A minibinder for the Streptomyces CATRA-Associated Small Protein domain-containing protein

This site posed a problem of mixed chemistry. On the CATRA-Associated Small Protein domain-containing protein from Streptomyces, leucine, valine and isoleucine side chains lay beside aspartates and arginines on a largely helical surface. Covering nonpolar groups is generally favorable, but taking water away from neighboring charges is costly unless they find new partners.

Target sequence: MDLGEAPGSGPVDDDEWSQLRATAVAVMSELKLRELSAQRWSSAAGVLGRLADATASADLAVMTAVIDDLRLLTVIRVKHVDKQPAPREVQERLDVLIASLNARGREPRAAAGPPGGG

Starting binder, 87 residues: GEEEEEEEEELEQEFIELMRILLRKLRRASKAPNPEERLRLVKEVTDFLREADEAFPPFPPNSPLSSKRERLKQMIRDLIRRIAEQQ

Here is the predicted structure of the unmutated complex.
């Protein structure tokens, strides 16, 4: 069976997922450098859990939503009265997720599972 | 001076981008099947919009982005109202 092509693995889908991974890595890398309120870091922990789920399932729609939520948390001019760097737990989650997304960037999404066929 | 004006324009553009993100989040919330989840998401956006308004200075009245900022805020308020009416 000569199937180098998998359903849903067209150039557009691979490009979109690759772009989302790169964007998520960029946003998380920026988040690591930011100081936010404790409340925003608590929200970030929840969003990072959703990011992990979206990465494992390769869910484009959920990843897009998660990236938007992370961008909201990294607002440059939002009030910084009680800002602090990322708690250790959050930094560890960011490091793990960044590494996971960089490793997955080397593998095509379609290659992760059997081809579904038409 | 000129440096101050450039920083204000960058802040205005950033606020506009944040409003766009809030609109996307609300559009997704309007499609959420769970009414409790919809309301929770609406509350999150409302709280964030309030925080953003407090964190960003008012745009000068003659800023080219002033009307765009107000239109985006009105679109957000309108969408929040529509989601509440879906309930």
């Amino acid at each position: 069976m000569d199937l180098g092509e998998a359903p849903g693995s067209g150039p557009v889908d691979d490009d979109e997922w690759s772009q989302l991974r790169a964007t998520a890595v960029a946003v998380m890398s920026e988040l690591k450098l930011r100081e936010l309120s404790a409340q925003r870091w608590s929200s970030a922990a929840g969003v990072l859990g959703r990011l992990a789920d979206a990465t494992a399932s390769a869910d484009l729609a959920v990843m897009t939503a998660v990236i938007d939520d992370l961008r909201l948390l990294t607002v440059i001019r939002v009030k910084h009265v009680d800002k602090q760097p990322a708690p250790r737990e959050v930094q560890e989650r960011l490091d793990v997720l960044i590494a996971s997304l960089n490793a997955r960037g080397r593998e095509p999404r379609a290659a992760a599972g059997p081809p579904g066929g038409g | 001076g000129e440096e101050e004006e450039e920083e204000e324009e960058e802040l205005e553009q950033e606020f506009i981008e944040l409003m766009r993100i809030l609109l996307r989040k609300l559009r997704r919330a309007s499609k959420a099947p769970n009414p409790e989840e919809r309301l929770r998401l609406v509350k999150e956006v409302t709280d964030f919009l309030r925080e953003a308004d407090e964190a960003f200075p008012p745009f000068p009245p003659n800023s080219p982005l002033s009307s765009k900022r107000e239109r985006l805020k009105q679109m957000i308020r309108d969408l929040i109202r529509r989601i509440a009416e879906q309930q």

All structures and binding outcomes here were computed, with no measured affinities behind them. Each variant was made from, and compared with, the best design up to that point, called the current lead. Residues belong to the binder unless marked as the target's.

1. Arg28 to Met was predicted to be damaging, and the starting design remained the current lead. In helix 1, arginine had rested against target Ala65 and formed a salt bridge with target Asp68. Methionine only grazed that alanine, so the missing charge pair was the likely cost.

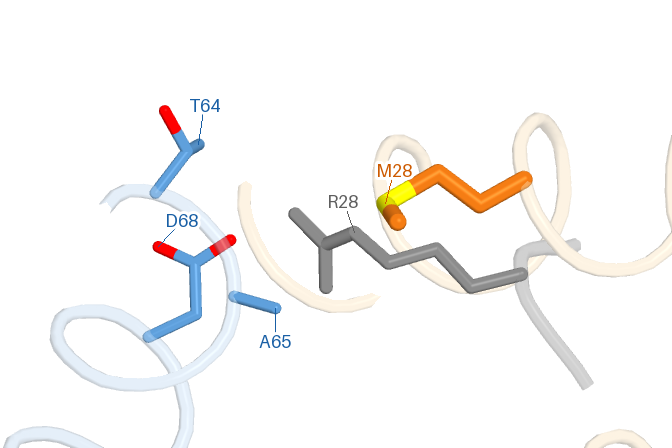
Arg28 to Met beside target Thr64, Ala65 and Asp68, with the old side chain gray, the new one orange and target residues blue. Each close-up shows one of several predicted models, with close polar atoms joined by dashes; the text follows the consensus of the predictions, so the two can differ.

2. With Leu11 to Val, Leu18 to Asn, Ala55 to Gly and Phe56 to Leu, predicted binding was far weaker. Leu11 had contacted target Arg77, Leu18 target Leu72 and Val75, and Ala55 target Val78. The variant could not be placed reliably. A polar asparagine facing nonpolar residues was one plausible cause among four changes.

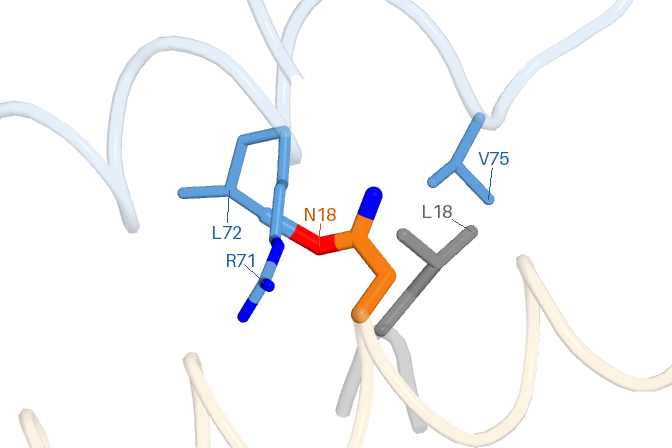
Leu18 to Asn near target Arg71, Leu72 and Val75.

3. Ile16 to Ala was expected to help, and this variant became the current lead. Neither side chain kept contact with the target, but Glu17 gained a salt bridge with target Arg71 and Ala55 met target Arg77. The benefit appeared indirect, perhaps reflecting alanine's preference for helices.

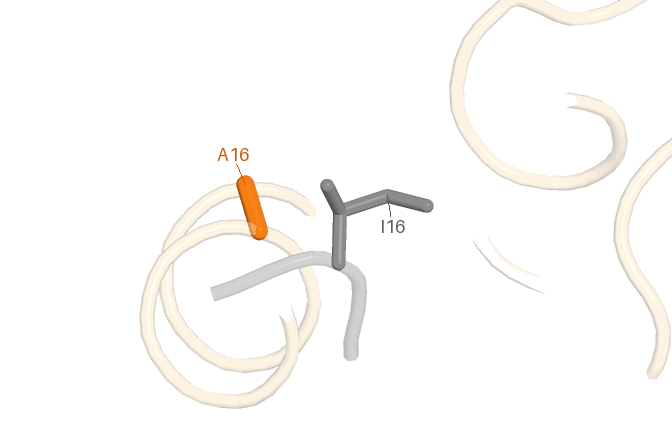
Ile16 to Ala, with no target residue close enough to draw.

4. Met19 to Arg made predicted binding much weaker. This helix 1 position had no lasting target contact in either form. Ala55 lost its contact with target Arg77, which hardly explained so large a decline.

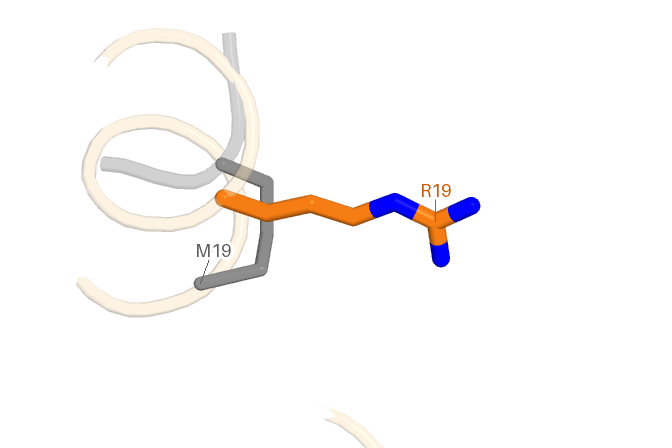
Met19 to Arg, with no target residue in range.

5. Glu7 to Arg, Pro33 to Glu and Ile76 to Val were together expected to hurt. Located in helix 1, a loop and helix 3, respectively, none engaged the target. However, Arg28 lost hold of target Ala65 and Asp68, suggesting an indirect disturbance of the interface.

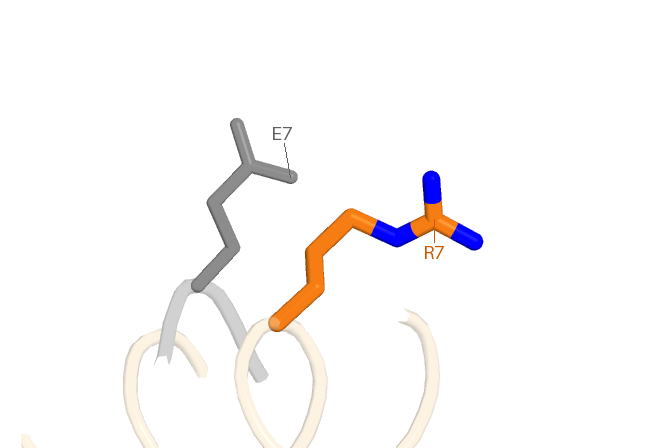
Glu7 to Arg, with no target residue nearby.

6. Glu17 to Asp, Arg24 to Gln and Phe48 to Lys were predicted to be severely damaging. Glu17 and Arg24 had paired with target Arg71 and Asp68, respectively, while Phe48 in helix 2 had covered target Arg40, Leu72 and Ile76. No dependable complex emerged. Disrupted charge pairs and a lysine facing nonpolar and positive groups could both have contributed.

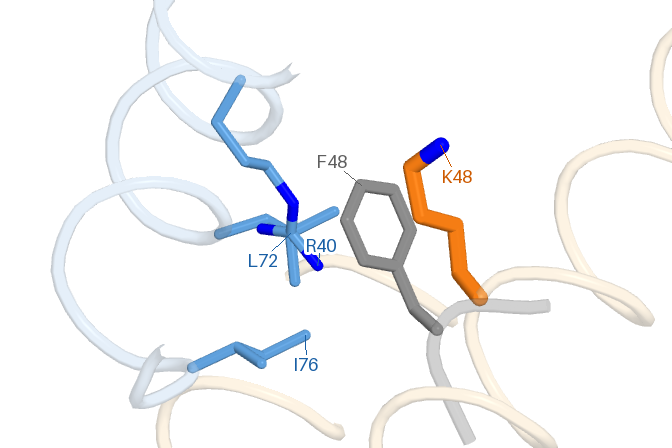
Phe48 to Lys, laid onto the earlier design's pose, with target Arg40, Leu72 and Ile76.

7. Glu51 to Met left predicted binding far weaker. The helix 2 glutamate had formed a salt bridge with target Arg40, which neutral methionine could not supply, and the binder's placement became uncertain. In this background the charge pair seemed important.

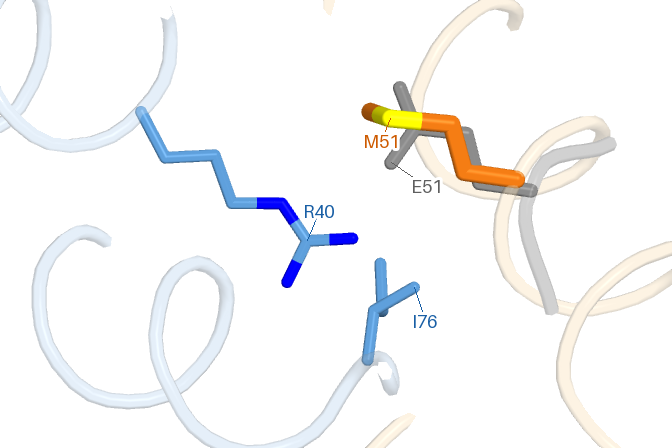
Glu51 to Met beside target Arg40 and Ile76.

8. Ile21 to Leu, Glu51 to Met and Gln74 to Arg were predicted to be advantageous, and all three entered the current lead. Leu21 kept the helix 1 contacts with target Asp68, Arg71 and Leu72. Met51 exchanged the salt bridge for nonpolar contact with target Ile76, while Arg74 in helix 3 stayed off the interface. One or both companions apparently made the methionine acceptable, though the contacts did not show how.

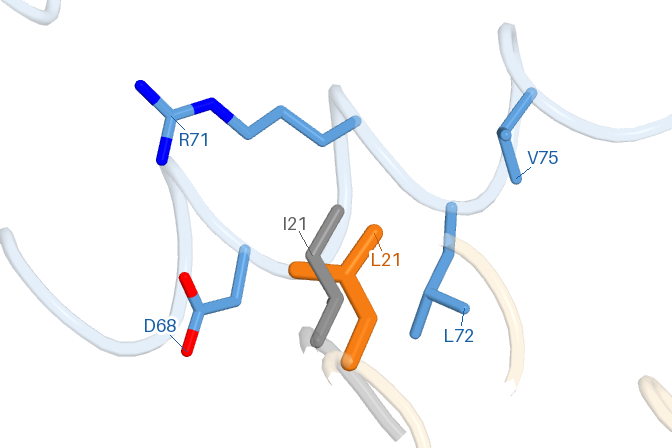
Ile21 to Leu among target Asp68, Arg71, Leu72 and Val75.

9. Glu6 to Ala was predicted to be tolerated, with no clear gain, and was not kept. Neither residue at this early helix 1 position held a target contact, consistent with the neutral result.

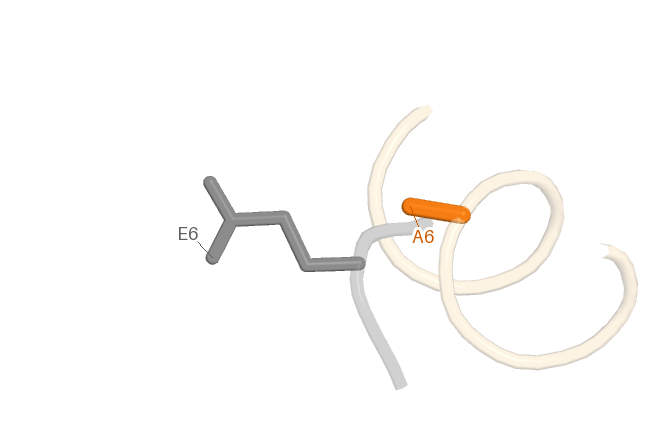
Glu6 to Ala, with no target residue near enough to show.

10. Leu18 to Ile, Met51 to Glu, Ala55 to Gly and Gln87 to Asn gave stronger predicted binding and were carried into the current lead. Ile18 still lay against target Val75 and Ile76, and Glu51 recovered its bridge to target Arg40. Gly55 only brushed target Arg77, and Asn87 made no lasting contact. Ala52 gained target Ile76, while Leu11 and Glu17 lost their packing against target Arg77 and Val75. The restored bridge and new packing may have outweighed those losses, but no mutation was isolated.

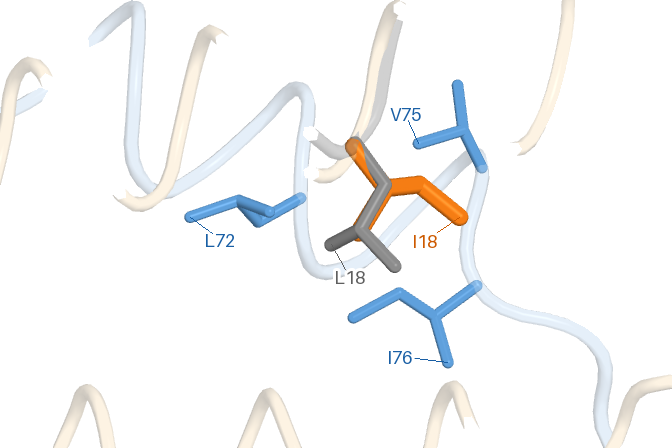
Leu18 to Ile beside target Leu72, Val75 and Ile76.

11. Arg28 to Tyr, Phe48 to Trp and Glu51 to Ile were expected to hurt greatly. Positions 28 and 51 lost their salt bridges with target Asp68 and Arg40. Tryptophan kept target Leu73 and Ile76 but traded target Leu72 for target Arg40. The added nonpolar bulk apparently could not replace two charge pairs.

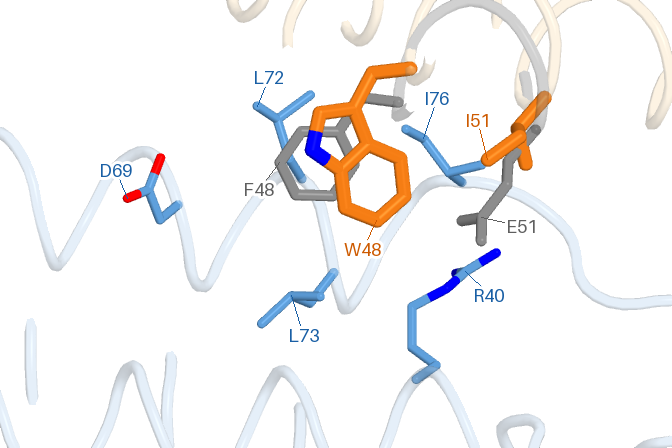
Phe48 to Trp and Glu51 to Ile with target Arg40, Asp69, Leu72, Leu73 and Ile76.

12. After Glu17 to Tyr, Lys43 to Arg and Glu51 to Met, predicted binding was about unchanged, so the current lead stood. Tyr17 settled against target Val75, which glutamate had only skimmed, and Arg43 stayed clear of the target. Met51 again contacted target Ile76. The new packing may have balanced the lost bridge to target Arg40.

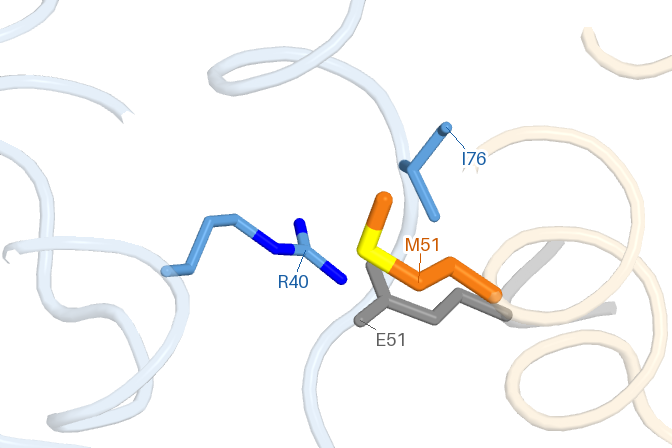
Glu51 to Met near target Arg40 and Ile76.

13. Glu17 to Tyr, Val42 to Ile and Pro57 to Ser were predicted to be highly damaging. Tyr17 again met target Val75, while Ile42 in helix 2 and Ser57 in a loop held no target contact. Arg28 switched from target Asp68 to target Asp69 and approached the positive target Arg50. Ile18 also lost target Ile76, and Phe48 lost target Leu73, suggesting that the interface had shifted.

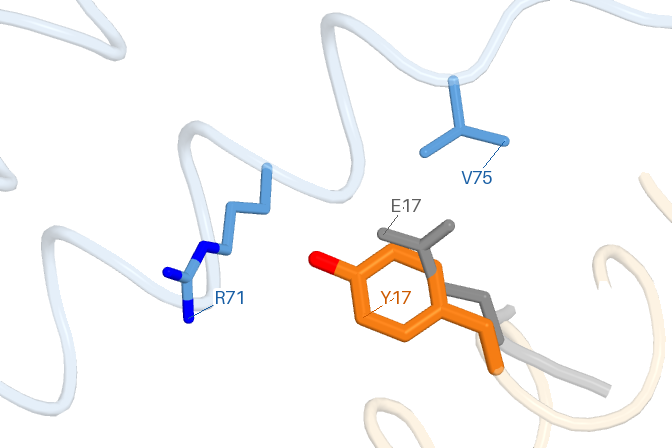
Glu17 to Tyr beside target Arg71 and Val75.

14. With Glu14 to Ala, Arg24 to His, Arg28 to Lys and Phe48 to Tyr, predicted binding was much weaker. Ala14 gave up a salt bridge with target Arg77. Both bridges to target Asp68 also went, leaving a hydrogen bond from His24 and glancing contact from Lys28. Tyr48 retained phenylalanine's partners, so the helix 1 changes were the likelier cause.

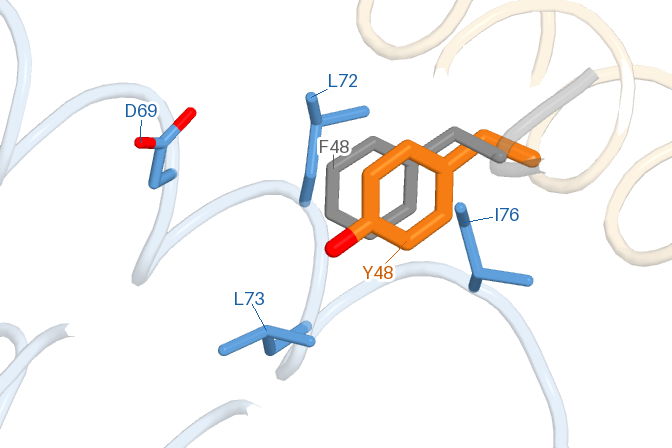
Phe48 to Tyr with target Asp69, Leu72, Leu73 and Ile76.

15. Phe48 to Leu, Phe56 to Tyr and the binder's Arg77 to Glu were expected to hurt. The smaller Leu48 kept target Ile76 but lost target Leu72 and Leu73. Loop residue Tyr56 reached target Arg77, and Glu77 in helix 3 had no target partner. Reduced coverage of the nonpolar patch probably outweighed the new contact.

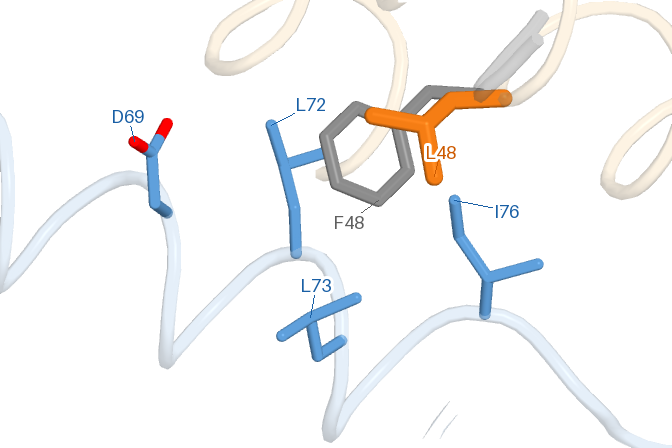
Phe48 to Leu with target Asp69, Leu72, Leu73 and Ile76.

16. Ile18 to Ala was predicted to be very damaging. Isoleucine had spanned target Val75 and Ile76, whereas alanine reached only the latter. Although Glu17 gained contact with target Val75, it seemed a poor substitute for a branched nonpolar side chain.

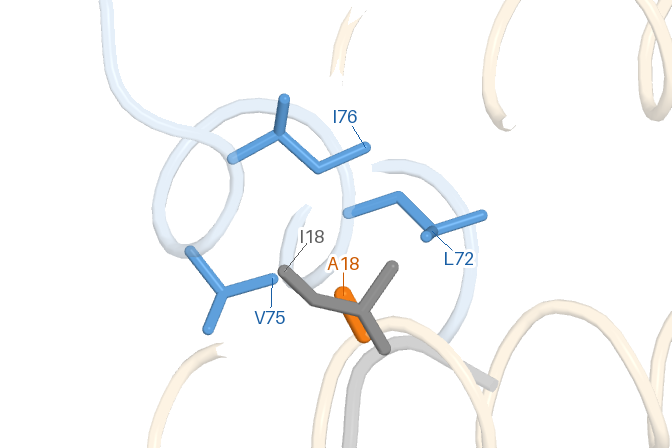
Ile18 to Ala near target Leu72, Val75 and Ile76.

17. Ala52 to Tyr made predicted binding far weaker. The helix 2 alanine had fitted against target Ile76, which tyrosine scarcely touched. Arg28 again left target Asp68 for target Asp69, near target Arg50, and Phe48 lost target Leu73. The ring was probably too large to fit without displacing the binder.

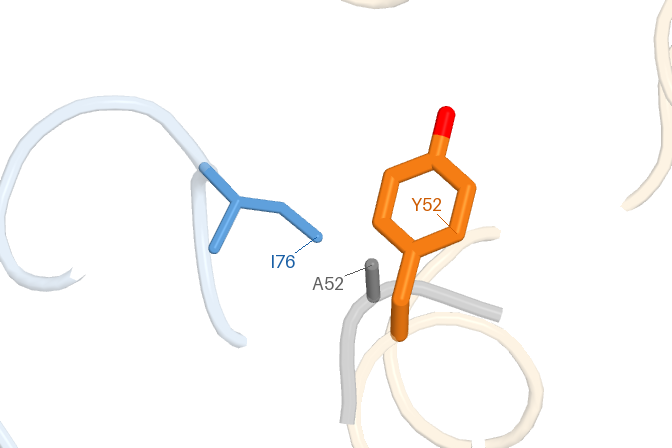
Ala52 to Tyr beside target Ile76.

18. Glu14 to Ile, Ile18 to Trp, Leu21 to Phe and Phe48 to Tyr were expected to hurt badly. Glu14 had paired with target Arg77, and the other three had covered much of the stretch from target Asp68 to Ile76. No trustworthy binding arrangement was found. Crowding by larger rings and loss of the charge were both plausible reasons.

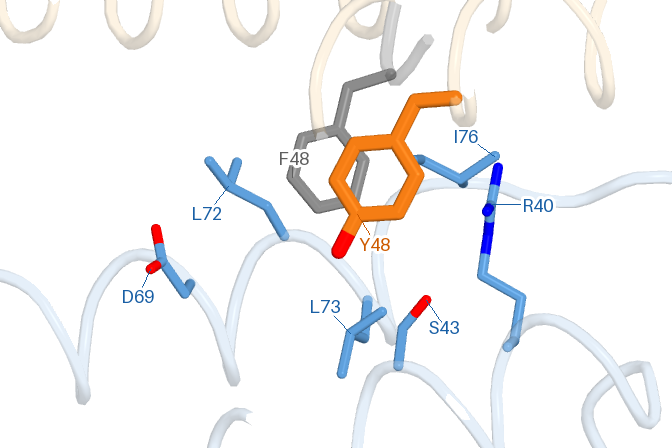
Phe48 to Tyr with target Arg40, Ser43, Asp69, Leu72, Leu73 and Ile76.

19. Gly1 to Ser, Ile18 to Ala, Phe48 to Trp and Gly55 to Ala gave weaker predicted binding. Ala18 again lost target Val75, while Trp48 kept phenylalanine's partners and added target Arg40. Ser1 stayed off the interface, and Ala55 grazed target Ile76 and Arg77. Leu11 regained target Arg77, and Glu17 met target Val75. These additions may explain why the decline was milder than with Ile18 to Ala alone.

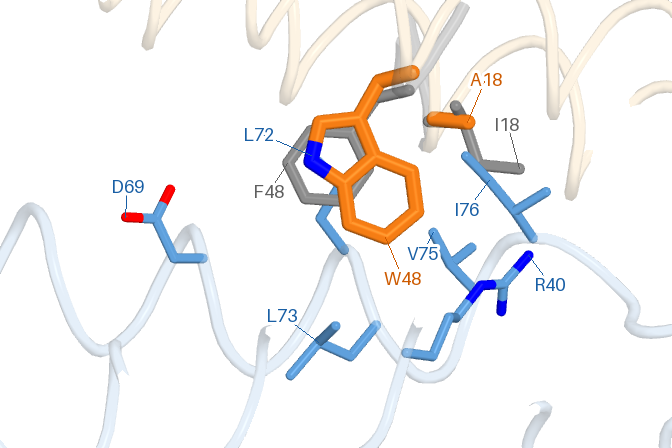
Phe48 to Trp and Ile18 to Ala with target Arg40, Asp69, Leu72, Leu73, Val75 and Ile76.

The best design overall was variant 10, with a confidently modelled interface and far stronger predicted binding than the start. It carried Ile16 to Ala, Leu18 to Ile, Ile21 to Leu, Ala55 to Gly, Gln74 to Arg and Gln87 to Asn.

Final sequence: GEEEEEEEEELEQEFAEIMRLLLRKLRRASKAPNPEERLRLVKEVTDFLREADEGFPPFPPNSPLSSKRERLKRMIRDLIRRIAEQN

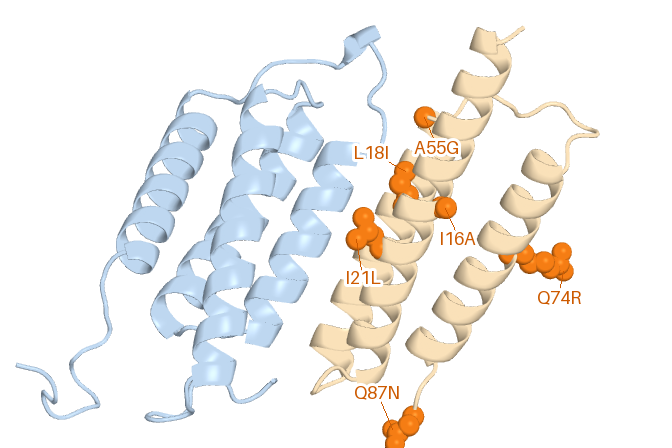
The whole final complex, with the target pale blue, the binder pale orange and side chains that differ from the start as orange spheres.

The predictions favored a closely fitted nonpolar center. Medium-sized aliphatic side chains at 18, 21 and 22 covered target Leu72, Val75 and Ile76, while Phe48 spanned target Leu72, Leu73 and Ile76, and the small Ala52 sat against target Ile76. Around this center they favored complementary charges: Arg24 and Arg28 for target Asp68, Lys25 for target Asp69, Glu14 for target Arg77 and Glu51 for target Arg40. Leu22 and Lys25 were never varied, so their roles rested on modelled contacts alone. Methionine could serve at 51 only in some backgrounds, and away from the interface alanine was preferred to isoleucine at 16. The predictions argued against alanine at 18, a bulky ring at 52, arginine at 19 and removing the charge at 28, and, on the evidence of combined mutations only, against a smaller or charged side chain at 48.